Client: The target is the allene oxide cyclase barrel-like domain-containing protein from Streptomyces cellostaticus.

Target sequence: MAGNTASAHAADHHGRHVHINANFAATVVVDPDSLTCGGFDVTAQGTATGSPIGAKGTWQDQETACTLPLPGHYDINGTAIIGARDGDQISLGYHLTAPLTDGTTVYPSGTFWIKGGTGEYAHASGGGTMNAVVNLLDTAHVSATLDGSIS

Starting minibinder: LKEIKFSEKEKEELYDVKPSFERMLMKVFVNVIENSEDKKILELAKKQLKTNIEITKENMKTAPEDVKKELEKIKKHYKFLLKAVEEKLSG

Predicted starting complex, target first:
Amino acid sequence: MAGNTASAHAADHHGRHVHINANFAATVVVDPDSLTCGGFDVTAQGTATGSPIGAKGTWQDQETACTLPLPGHYDINGTAIIGARDGDQISLGYHLTAPLTDGTTVYPSGTFWIKGGTGEYAHASGGGTMNAVVNLLDTAHVSATLDGSIS
Amino acid sequence: LKEIKFSEKEKEELYDVKPSFERMLMKVFVNVIENSEDKKILELAKKQLKTNIEITKENMKTAPEDVKKELEKIKKHYKFLLKAVEEKLSG
């Protein structure tokens, strides 16, 4: 019997770790508001797996990417819904930036924050870092990693 | 693979689009088509161009008229680039 019993009960009052890998297809949408900022909208859908959601989760997002006033950078603001294996959902926002440095691949990075969700996540809060890899020649296979905490 | 080079006039026309992201994509595709000798990369570019054409067509269905005109131009540019990458791959 490990001495973890007291530590495990204390840990139950702290945020749980978020370590989620998402893989999704992105669709570019152009509308008048995004043209104003020199940018575009994106919708995406795919899969997600990791803690706390388990295997075979889902990813949906919508975001706006702007290039003004910083040419050569994307300023990305979006929202996502992560479906856990049990059907409960996490709702989150994110803010990423990406300098365009290699011509065909961009590496957005920044933060996410939890807005709530459904079921066990109905009153969830927390956040952390978000990093993505986007090959502009293969936008059907975008990956992202979320690292942080949820309580 | 055939050699494909775009004229300066063709490049000017391809890059004359309002959204900066699509302008960047035109430059990315031009560079890949002109300079890559990697058949796998060219096949990815071909597939992505087909995808971008279909996405643009779908977006046009609900776009306001001024946006639709720009999307039509962007779609034509993707089709022009698709034809070029297909020619390069044809040998």

Consultant: All structures and binding outcomes here are computational predictions, and none comes from an assay.

Client: What does L25V, in the binder's helix 2, do in the first trial?

Consultant: It ranks about the same, so the starting design stays. L25 packs against target L136, while the shorter valine only grazes it. Binder F21 loses contact with target Y74, but gains elsewhere, including binder P19 against target V30, may compensate.

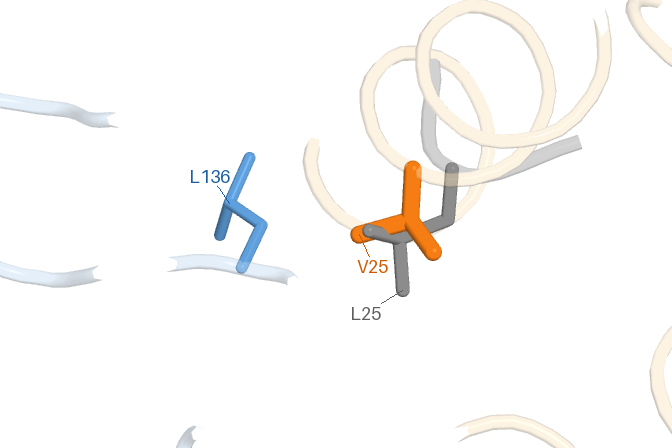
L25V beside target L136, with the old side chain gray, the new one orange and target residues blue. These views use one predicted model apiece and draw its polar contacts as dashes; the description keeps to bonds found in a majority of the models.

Client: What about K9E in helix 1 together with A45L in helix 3?

Consultant: The pair is predicted to bind better and becomes the best design so far. Alanine hardly reaches target L137, whereas leucine rests against it, a natural hydrophobic pairing. Position 9 has no steady target contact either way. A45L looks the likelier cause, but the trial does not separate the substitutions.

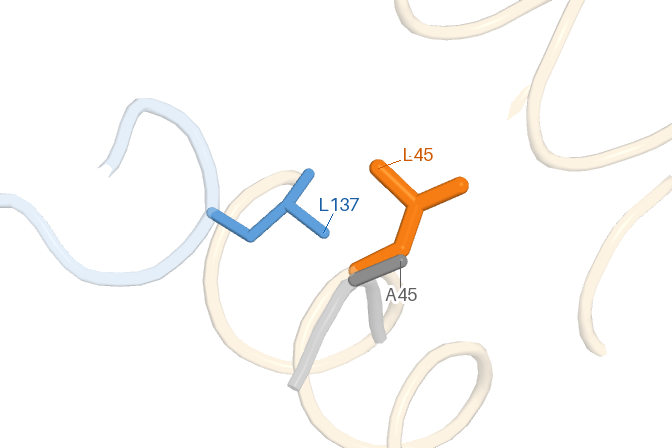
A45L beside target L137.

Client: And Q48V, also in helix 3?

Consultant: It ranks far worse and is dropped. Q48 lies against target L137 and hydrogen-bonds to the backbone of target D138 and T139, as well as the T139 side chain. The variant cannot be placed reliably on the target, plausibly because valine's side chain can form none of those bonds.

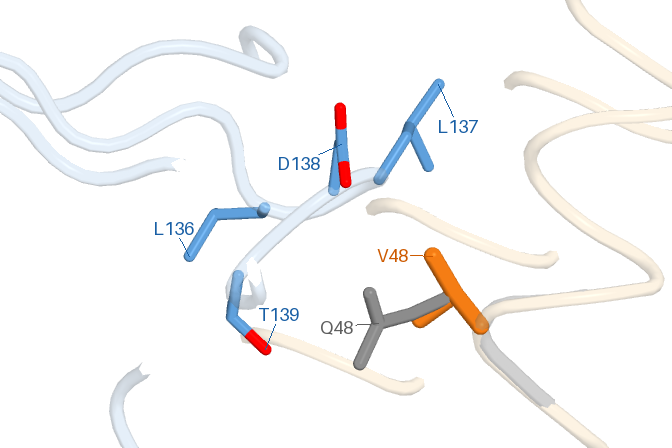
Q48V laid onto the earlier design's pose, with target L136, L137, D138 and T139.

Client: How does V28A in the binder's helix 2 fare?

Consultant: It is a poorer predicted binder, so valine stays. Binder V28 packs against T104 in a target loop, while alanine only brushes target D102, G103 and T104. A lone methyl group seems too small to fill that space.

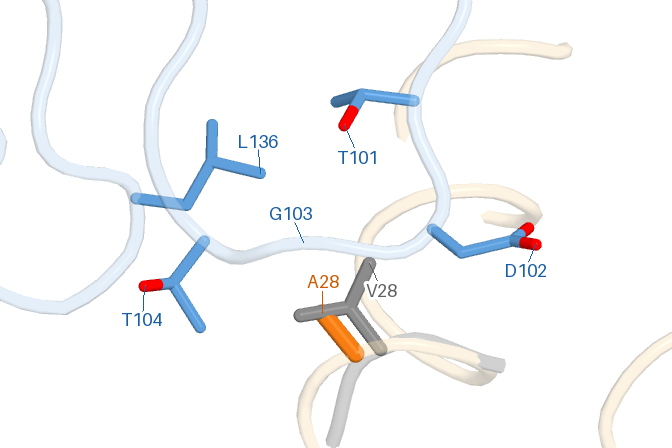
Binder V28A with target T101, D102, G103, T104 and L136.

Client: What happens with K18D, in the loop before helix 2?

Consultant: It is computed to be strongly unfavorable and is not kept. K18 makes only glancing contact with target L35, and the variant has no dependable pose. The substitution reverses a charge, but the contacts do not explain so large a loss.

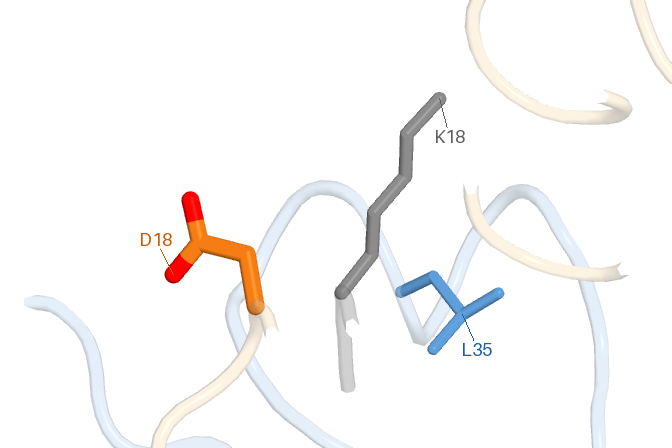
K18D near target L35.

Client: And N59Q in helix 3?

Consultant: This is predicted to bind far better and becomes the best design so far. N59 packs against target V29. Glutamine keeps that contact, adds target V30 and hydrogen-bonds to its backbone, although binder P64 loses contact with target P32. The extra methylene probably lets the amide reach a better partner on this strand.

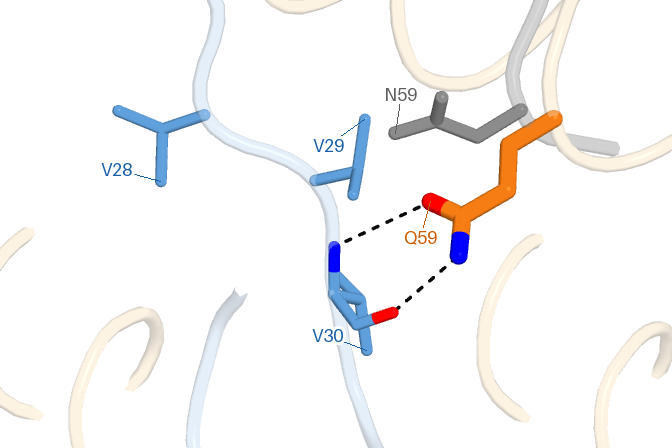
N59Q with target V28, V29 and V30.

Client: What does F29H do in the binder's helix 2?

Consultant: It ranks far worse, so phenylalanine remains. F29 sits against target L137, and with histidine no convincing binding arrangement emerges. A smaller, more polar ring is probably a poor partner for that leucine.

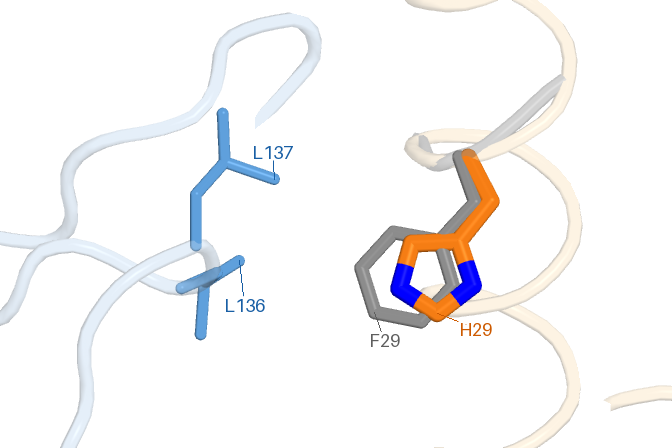
F29H laid onto the earlier design's pose, with target L136 and L137.

Client: How about E22R in the same helix?

Consultant: It is predicted to destabilize the complex greatly and is discarded. E22 packs against target V30, while the variant's placement is uncertain. Arginine's bulk or opposite charge could be responsible, but that contact alone cannot say which.

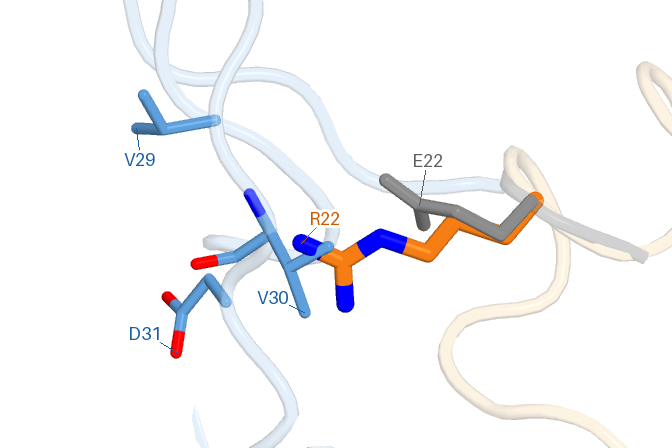
E22R laid onto the earlier design's pose, with target V29, V30 and D31.

Client: What comes of I55T in helix 3?

Consultant: It ranks better and is carried forward as the best design so far. Isoleucine packs against target T27, whereas threonine only skims target T27, V28 and V29. Binder S20 also loses its hydrogen bond to target T67. A smaller, polar side chain may sit more comfortably beside this strand, but the contacts do not account for the gain.

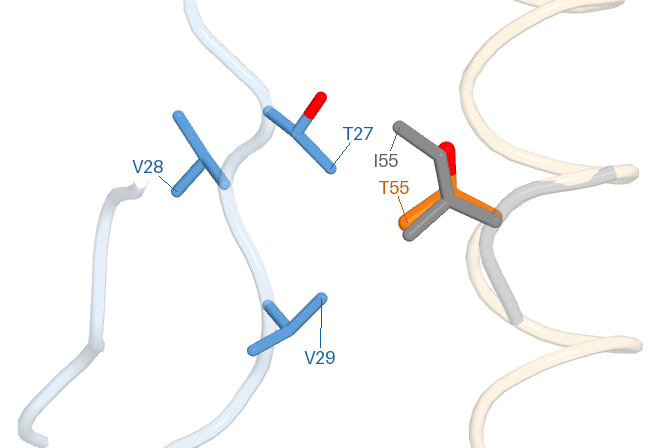
I55T with target T27, V28 and V29.

Client: What if Q59N now restores the asparagine?

Consultant: That gives a far poorer predicted binder, so glutamine stays. Asparagine still touches target V29 and hydrogen-bonds to the backbone of target V28, but loses both the packing and the hydrogen bond at target V30. Together with N59Q, this suggests that reaching V30 matters more than simply bonding somewhere along the strand.

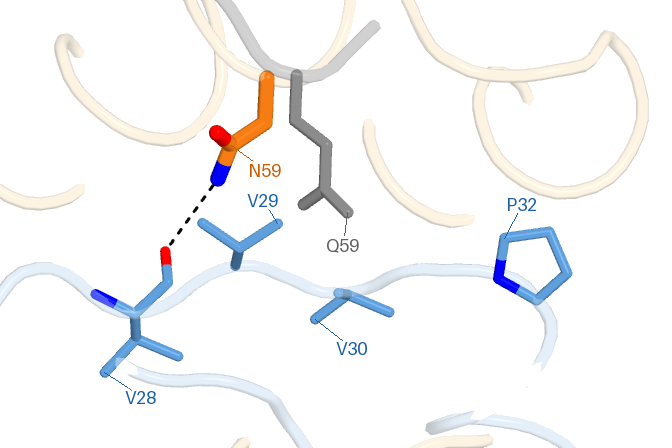
Q59N with target V28, V29, V30 and P32.

Client: And Q48K combined with G91D, at the binder's C-terminus?

Consultant: The combination is computed to be strongly unfavorable and is dropped. Lysine keeps contact with target L137 and a hydrogen bond to target T139, but loses the T139 packing and the backbone bonds to D138 and T139. Binder L44 also loses contact with target D138. Unlike glutamine, lysine's side chain cannot accept hydrogen bonds, which may matter here. Position 91 has no steady target contact before or after, though G91D could still contribute.

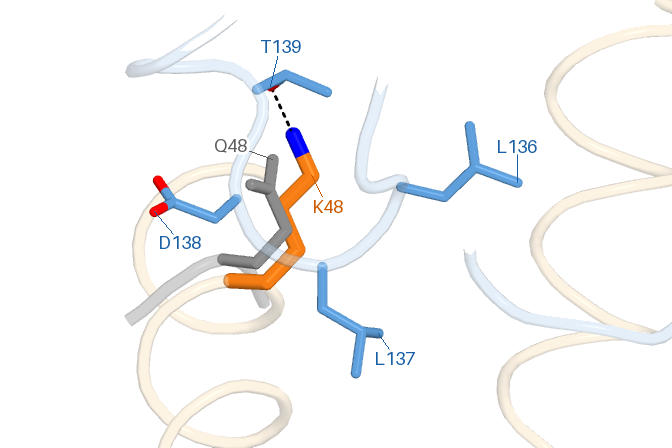
Q48K with target L136, L137, D138 and T139.

Client: What about K40E in helix 3 with Y78F in helix 4?

Consultant: Together they are predicted to bind worse, and neither is kept. Neither position engages the target consistently in either form, and binder S20 even gains a backbone-to-backbone hydrogen bond with target G38. The contacts leave this result unexplained.

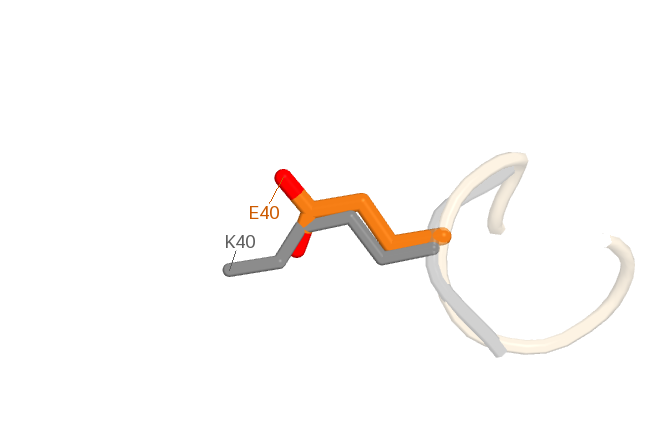
K40E, with no target residue close enough to be drawn.

Client: How do L25F and Q48L fare together?

Consultant: They rank far worse, leaving the best design so far unchanged. L25 lies against target L136 and Q48 bonds to the same loop, but the variant has no trustworthy pose. Leucine lacks glutamine's amide, and phenylalanine may crowd L136. Either or both could be responsible.

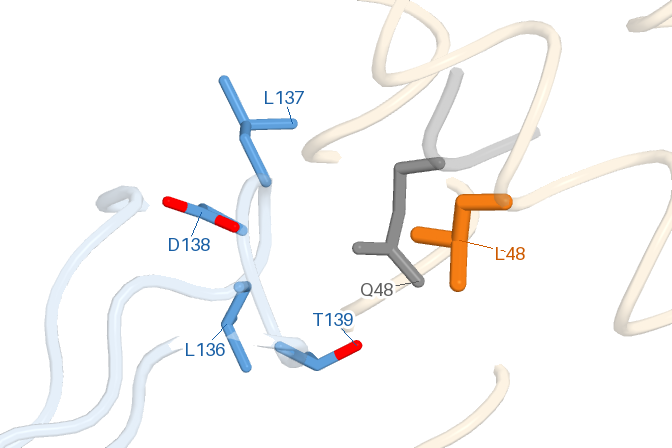
Q48L with target L136, L137, D138 and T139.

Client: And Q48N on its own?

Consultant: It is predicted to bind far worse, so Q48 remains. Asparagine still packs against target L137 but loses the hydrogen bonds to target D138 and T139. Elsewhere, binder S20 loses its bonds to target Y74, and binder V28 its contact with target D102. Since the amide is retained, the likely problem is its shorter reach.

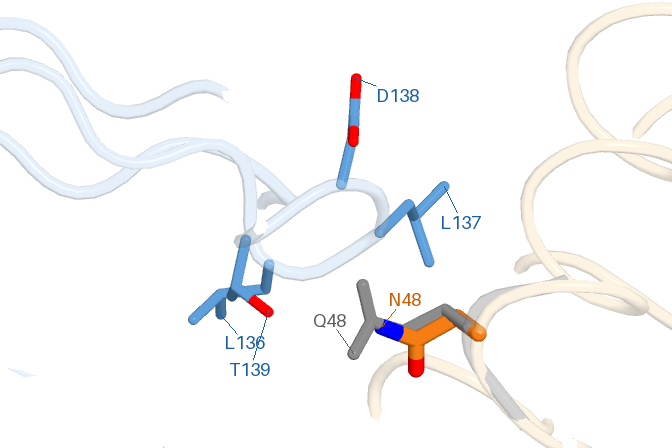
Q48N with target L136, L137, D138 and T139.

Client: What do S20M in helix 2 and V67D in helix 4 do?

Consultant: They are predicted to destabilize the complex severely and are not kept. S20 hydrogen-bonds to target Y74 and the backbone of target G38, while V67 rests on target P32. Neither replacement holds a steady contact. The pose shifts, and binder P19 comes away from target V30 and L35. Losing a small hydroxyl side chain and putting charge at a hydrophobic contact are both plausible causes, which this trial cannot separate.

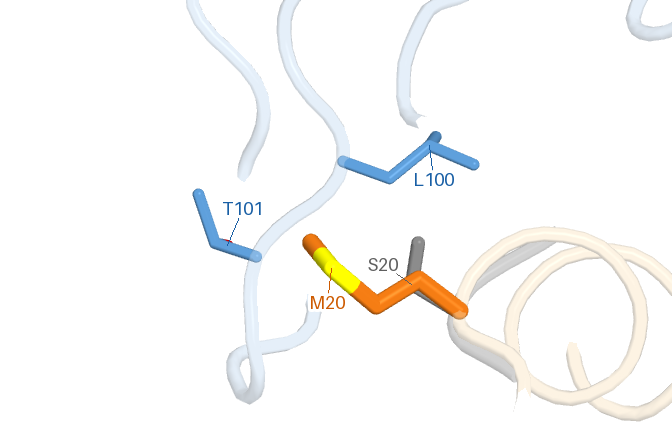
S20M, with the old binder laid onto the new pose, near target L100 and T101.

Client: Which design is best overall?

Consultant: The one carrying K9E, A45L, I55T and N59Q. It ranks far better than the start, and its interface is predicted with confidence.

Final sequence: LKEIKFSEEEKEELYDVKPSFERMLMKVFVNVIENSEDKKILELLKKQLKTNIETTKEQMKTAPEDVKKELEKIKKHYKFLLKAVEEKLSG

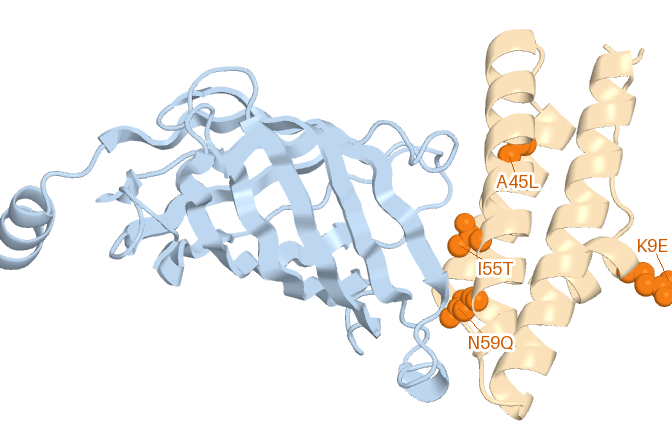
The whole final complex, with the target pale blue, the binder pale orange and side chains that differ from the start as orange spheres.

Client: So what does this target want from a binder?

Consultant: The predictions favor glutamine at binder positions 48 and 59, apparently for an amide that reaches the target backbone, at D138 and T139 for the former and V30 for the latter.

They also favor hydrophobic cover. Binder F29, L44 and L45 meet target L137, while binder F21, M24 and L25 meet target L136, with valine tolerated at 25. Binder P19, V67 and L71 cover the target stretch from V30 to L35, and binder S20 adds hydrogen bonds to target G38 and Y74. Several of these roles rest on the modelled structure, without an isolating substitution. Valine is favored over alanine at binder position 28, and threonine over isoleucine at 55.

The predictions argue against shortening either glutamine, removing the amide at 48, histidine at 29, the charge reversals K18D and E22R, and the pairs S20M with V67D and K40E with Y78F.